Side-chain requirements of a minibinder against ubiquitin-conjugating enzyme E2 J1

The site on ubiquitin-conjugating enzyme E2 J1 from Myxobolidae posed a problem of mixed chemistry. Its strands and loops presented aromatic and aliphatic side chains among polar groups and exposed backbone. A binder covering such a surface has to bury the nonpolar parts while compensating any polar group that it cuts off from water.

The target sequence was: MSGSNNRLYGVKRLLREVKELSVPTSEYYACPLEQNIFEWHFTIRGPSQTPFENGIYHGRIIFPTDYPIKPPEIIFLTPNGRFQTNKKICLSVSSYHPEQWRPCWGVRTMLLAIIGFLPSPTEGAIGSADISDTEKVRLAQKFIFFKQ

The starting design, a helical minibinder of 81 residues, was: MTMEEYFLKNIKEALQEPTKEERIQSLTYILWVAMHGENKYWGKYKESGFKNQEDLEDYEIASSAKDLVKKLLKEVRKLPN

Each candidate introduced one mutation into the working design, meaning the best design found up to that point. All structures and binding outcomes were predicted by computation, and none was measured.

Put simply, Trp32Ser was predicted to make the binder stick to the target less tightly. Trp32, in the binder's second helix, had rested against target Tyr29, Cys31, His41 and His58. Serine kept contact only with His58, to which it formed a hydrogen bond. That bond apparently could not repay the loss of the broad indole surface, and tryptophan was retained.

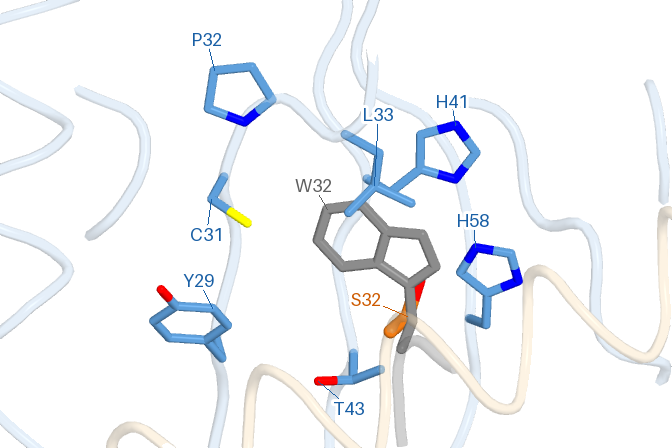
Trp32Ser, with the old side chain in gray, the new one in orange and target residues, including Tyr29, Cys31, His41 and His58, in blue. Dashes in these pictures mark polar contacts in a single prediction; the description keeps to bonds found in a majority of the models.

With Gly43Phe, predicted binding suffered. Gly43, further along the second helix, had only grazed target Pro24, whereas phenylalanine lay against it. The added contact did not explain the decline, and glycine stayed in place.

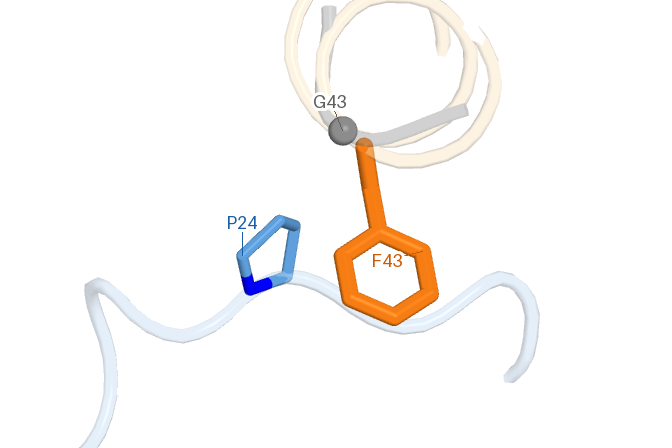
Gly43Phe beside target Pro24.

Judged against the working design, the Lys40Leu candidate's modelled hold on the target was far firmer. Lysine at this second-helix position had touched target Ser26, while leucine covered both Thr25 and Ser26. A branched, uncharged side chain probably fitted this loop better and was easier to bury. Elsewhere, binder Lys70 gained a salt bridge with target Glu34, and binder His36 lost its backbone hydrogen bond to target Ser26 and its packing against Thr43. Lys40Leu was carried forward.

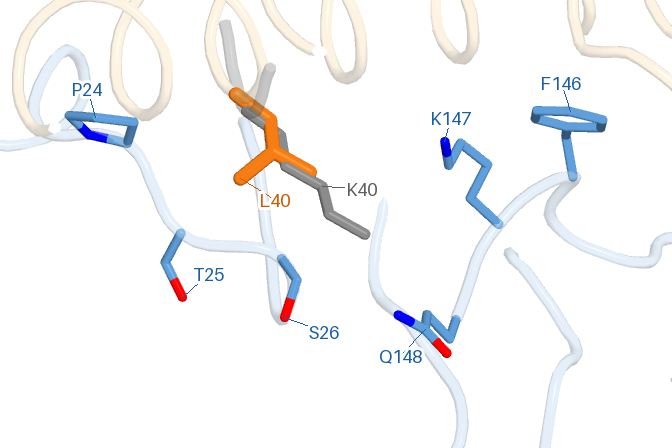
Lys40Leu with target Pro24, Thr25, Ser26, Phe146 and Lys147.

For the binder in complex with the target, Asn10Lys was predicted to be roughly affinity-neutral. Asn10, in the first helix, had made no persistent contact, and lysine reached the backbone of target Lys142 with a hydrogen bond. Such a bond may gain little when it restrains a flexible side chain and displaces water. The mutation was not adopted.

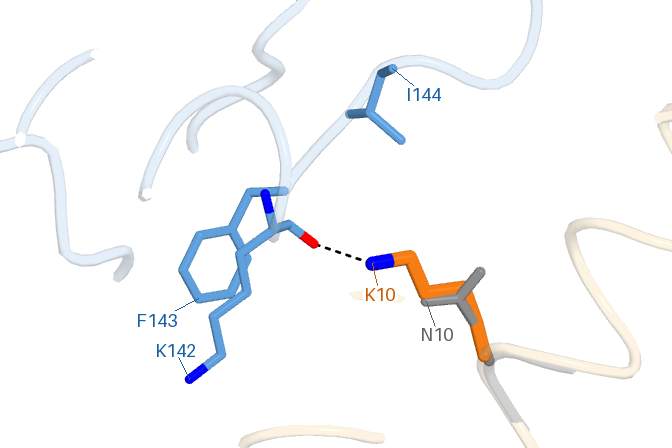
Asn10Lys near target Lys142, Phe143 and Ile144.

Swapped into the working design, Lys70Glu impaired computed binding. Lys70, in the third helix, had formed a salt bridge with target Glu34, and glutamate found no lasting partner. Reversing the charge plausibly replaced attraction with repulsion, although contacts around target Phe146 also shifted. Lysine was kept.

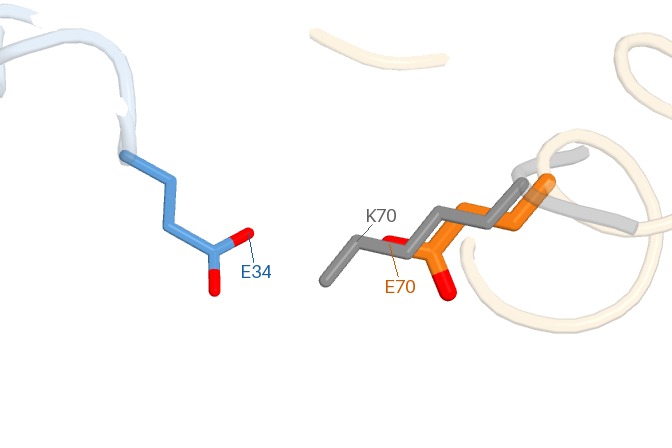
Lys70Glu and target Glu34.

The predicted affinity conferred by Met35Asn trailed that of the working design. Met35, in the second helix, had lain against target Tyr29, which the shorter, polar asparagine scarcely reached. Methionine pairs well with aromatic rings, and losing that pairing was a likely cause, though several other contacts moved too. The candidate was set aside.

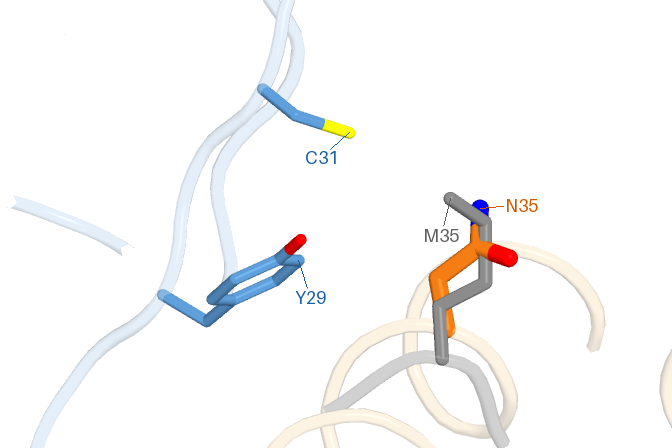
Met35Asn with target Tyr29 and Cys31.

In short, Met1Arg was expected to leave the binder sticking about as tightly as before. Neither residue at the binder's amino terminus engaged the target consistently. Contacts elsewhere rearranged, with binder Tyr6 moving from target Phe146 to Phe145, but to no evident net effect. Met1 remained.

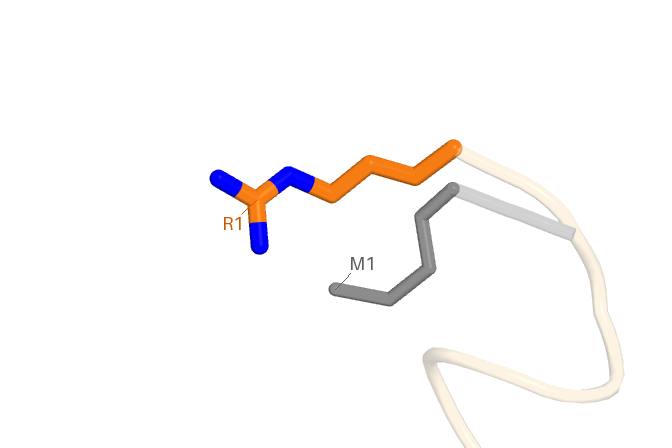
Met1Arg, with no target residue near enough to be drawn.

As for Asp58Leu, modelled binding was essentially unaffected. Asp58, in the third helix, had formed a salt bridge with target Lys147, and leucine made no stable contact in its place. Either the bridge contributed little, as is common for exposed ion pairs, or new contacts from binder Met1 and Tyr6 to target Phe145 helped offset its loss. The working design kept aspartate.

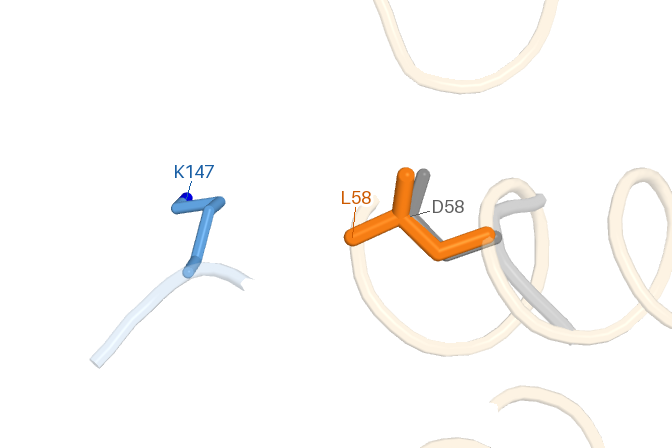
Asp58Leu beside target Lys147.

Compared with the working design, the Tyr6Arg candidate had a firmer predicted hold on the target. Both residues at this first-helix position hydrogen-bonded to the backbone of target Ile144, but tyrosine had leaned on Phe146, whereas arginine lay along Ile144 and Phe145. Binder Phe7, Asn10 and Tyr29 also gained contact with target Phe145, although binder Tyr29 gave up some other interactions. Arginine's long aliphatic stem and polar tip may have preserved the backbone bond while letting the binder close around that ring. Tyr6Arg joined Lys40Leu in the working design.

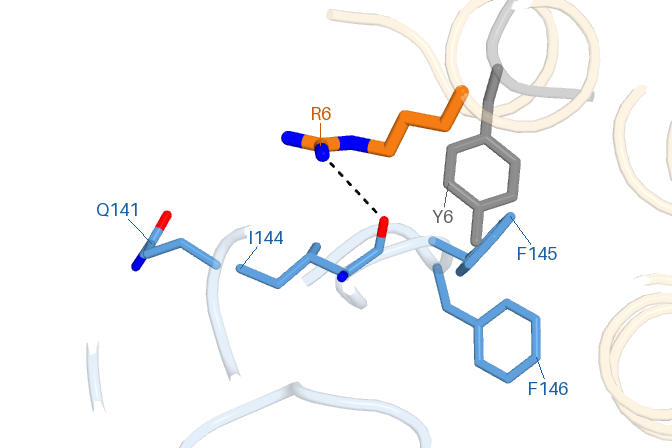
Tyr6Arg with target Gln141, Ile144, Phe145 and Phe146.

In the modelled complex, His36Val was a strongly affinity-reducing mutation. His36, in the second helix, had hydrogen-bonded to target Thr43 and to the backbone of Thr25 and Tyr28, while nestling against target Tyr28, Tyr29 and Phe146. With valine, no reliable bound arrangement emerged, so its contacts could not be assigned. A short side chain unable to form hydrogen bonds presumably could not sustain this network. Histidine was retained.

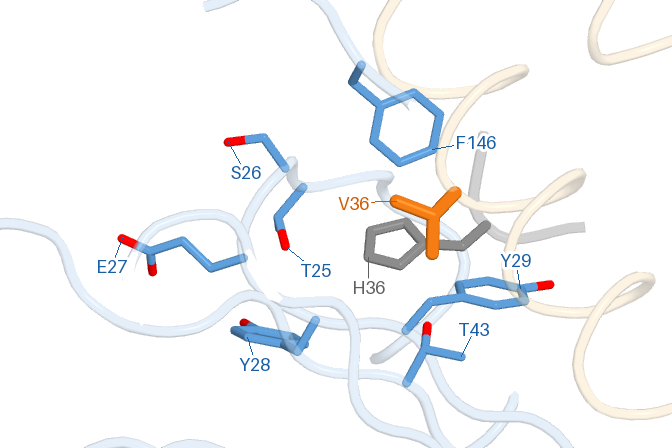
His36Val among target residues including Thr25, Tyr28, Tyr29, Thr43 and Phe146.

Introduced into the working design, His36Leu severely impaired predicted binding. Leucine still fitted against target Tyr28, Tyr29 and Phe146 and also touched Thr43, but it made none of histidine's hydrogen bonds. The bonds from binder Arg6 and Asn39 to the target backbone disappeared as well. Filling the space with a nonpolar group thus seemed insufficient, and the mutation was dropped.

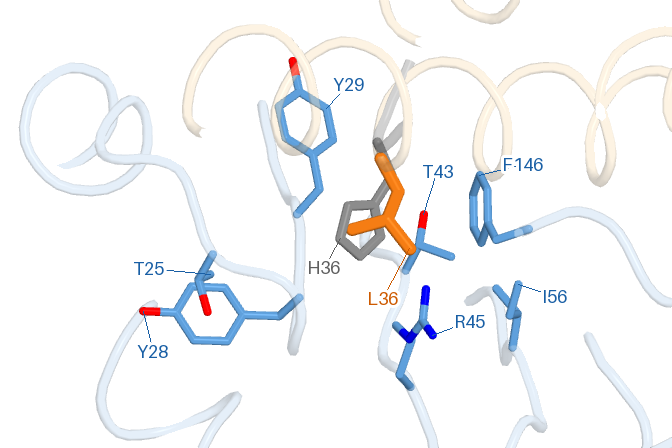
His36Leu with target Thr25, Tyr28, Tyr29, Thr43 and Phe146.

The computed affinity of the Tyr41Ile candidate fell short of that of the working design. Tyr41, in the second helix, had hydrogen-bonded to the backbone of target Lys147, while isoleucine had no sustained contact. The position probably depended on tyrosine's reach and hydroxyl group, and a new bond from binder Gln25 to the backbone of target Leu77 did not make up the difference. Tyrosine stayed.

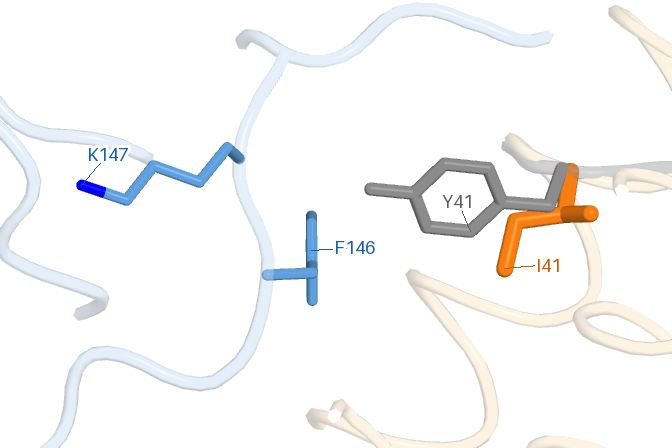
Tyr41Ile near target Phe146 and Lys147.

Put simply, Tyr29Arg was predicted to make the binder stick much as before. The binder's Tyr29, in the second helix, had hydrogen-bonded to the backbone of target Ile56 and contacted His58, Phe143 and Phe145. Arginine lost the bond and the Phe145 contact, but kept His58 and Phe143 and added target Thr78. Its flat guanidinium group may have stood in for the aromatic ring. The working design was left unchanged.

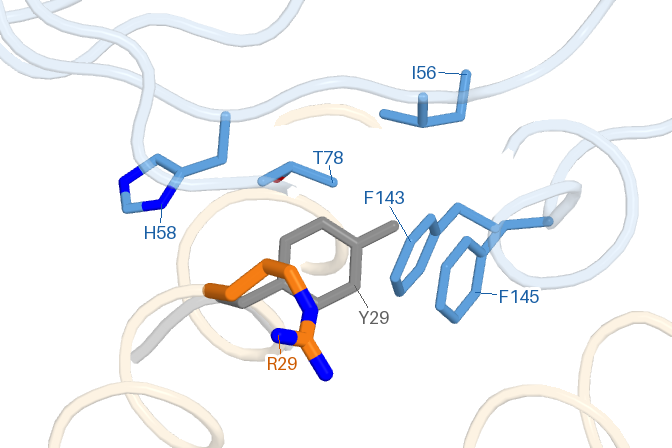
Binder Tyr29Arg with target Ile56, His58, Thr78, Phe143 and Phe145.

In the case of Phe7Leu, modelled binding suffered. Both side chains reached target Phe145 from the first helix, but with leucine the neighboring binder Arg6 no longer lay against target Ile144 and Phe145, despite gaining a backbone bond to the latter. The larger aromatic ring may have matched Phe145 better and helped position the helix. Phenylalanine was kept.

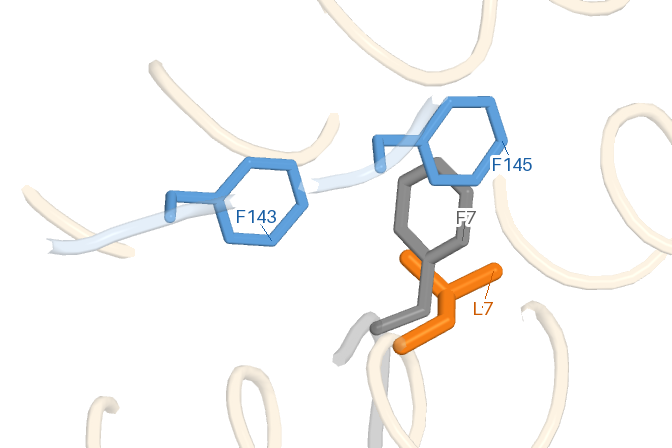
Phe7Leu beside target Phe143 and Phe145.

Set against the working design, the Arg6Ile candidate's predicted grip was looser. Isoleucine still touched target Ile144 but lost arginine's hydrogen bond to that residue's backbone and its contact with Phe145. Binder Tyr41 also lost its bond to target Lys147. Since tyrosine and arginine had both bonded to Ile144, the position appeared to suit a long side chain with a hydrogen-bond donor. Arg6 remained.

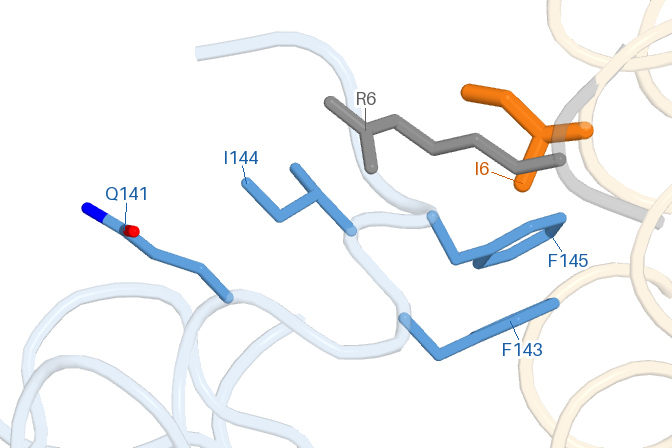
Arg6Ile with target Gln141, Phe143, Ile144 and Phe145.

For the bound minibinder, His36Tyr was computed to reduce affinity greatly. Tyrosine kept histidine's aromatic neighbors, spread onto target Ser26, Thr43, Arg45 and Ile56, and hydrogen-bonded to Arg45 and the Ser26 backbone. However, histidine's bonds to target Thr25, Tyr28 and Thr43 were gone, and binder Leu40 lost contact with target Thr25 and Phe146. Together with the valine and leucine results, this suggested that histidine's size and bonding geometry mattered more than the extent of contact. The mutation was not adopted.

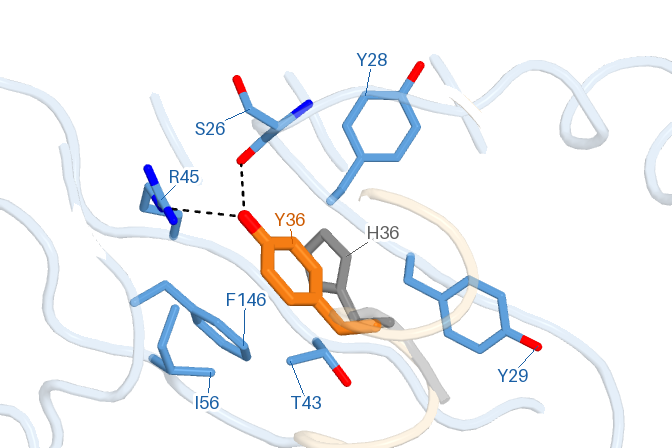
His36Tyr among target Ser26, Tyr28, Tyr29, Thr43, Arg45, Ile56 and Phe146.

Placed in the working design, Tyr29Lys sharply impaired predicted binding. Like arginine, lysine kept contact with target His58 and Phe143 while losing Phe145 and the Ile56 backbone bond, so those losses alone could not explain the result. Unlike arginine, it did not engage target Thr78, and binder Val33 shifted from target Phe146 to Phe143. One possible reading was that this patch accepted a flat group, whether phenol or guanidinium, but not a compact, concentrated charge. The binder kept Tyr29.

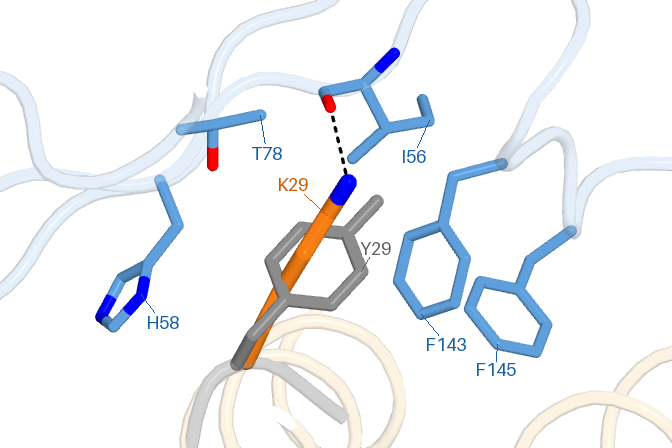
Binder Tyr29Lys with target Ile56, His58, Thr78, Phe143 and Phe145.

The expected affinity conferred by Met35Ile lagged behind that of the working design. Isoleucine preserved the contact with target Tyr29, but binder Trp32 lost its own contact with that ring, and binder Asn39 came away from target Pro24. Because asparagine had also been unfavorable, methionine's long, unbranched, nonpolar chain probably gave a fit that neither replacement reproduced. Methionine was retained.

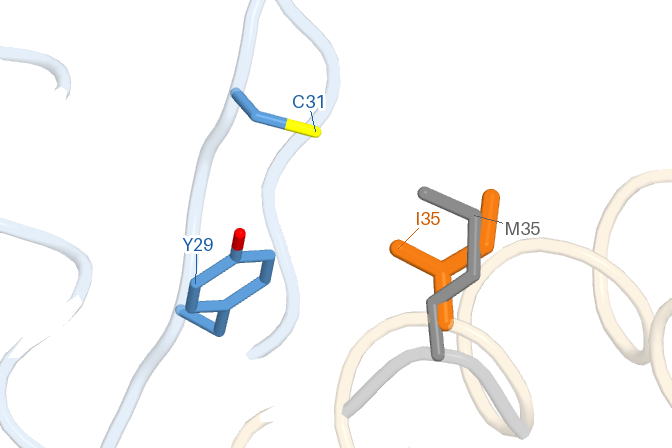
Met35Ile beside target Tyr29 and Cys31.

The best design overall carried Tyr6Arg/Lys40Leu. It was predicted to bind far better than the starting design, and its interface was modelled with confidence.

Its sequence was: MTMEERFLKNIKEALQEPTKEERIQSLTYILWVAMHGENLYWGKYKESGFKNQEDLEDYEIASSAKDLVKKLLKEVRKLPN

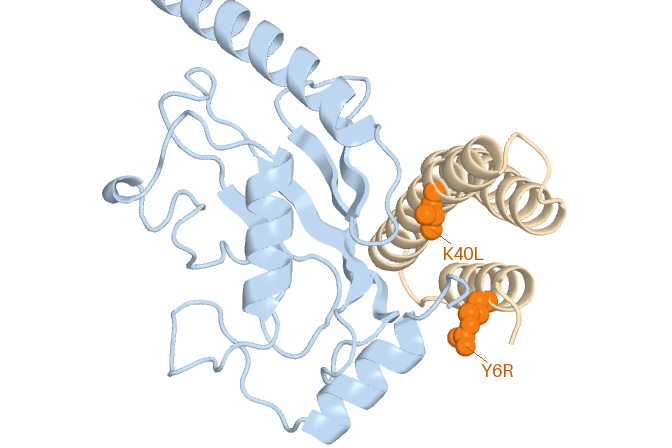
The whole final complex, with the target in pale blue, the binder in pale orange and the Tyr6Arg/Lys40Leu side chains as orange spheres.

Taken together, the predictions favored an interface built on the binder's second helix. Histidine at position 36 linked target Thr43 to the backbone of Thr25 and Tyr28, and every replacement tried was strongly disfavored. Around it, the preferred residues were a broad aromatic at 32 over the target's strands, methionine at 35 against target Tyr29, leucine at 40 on the Thr25 and Ser26 loop, and tyrosine at 41 reaching the Lys147 backbone. Binder position 29 accepted either tyrosine or arginine, both of which end in a flat group.

Beyond that helix, the predictions favored arginine at 6 and phenylalanine at 7 around target Ile144 and Phe145, and lysine at 70 over an acidic residue facing target Glu34. Binder positions 1, 10 and 58 tolerated the one mutation tried at each. The changes to avoid were shortening the side chains at 6, 7, 32, 35 and 41, placing lysine at 29 or phenylalanine at 43, and trading the hydrogen bonds of His36 for nonpolar contact or greater bulk.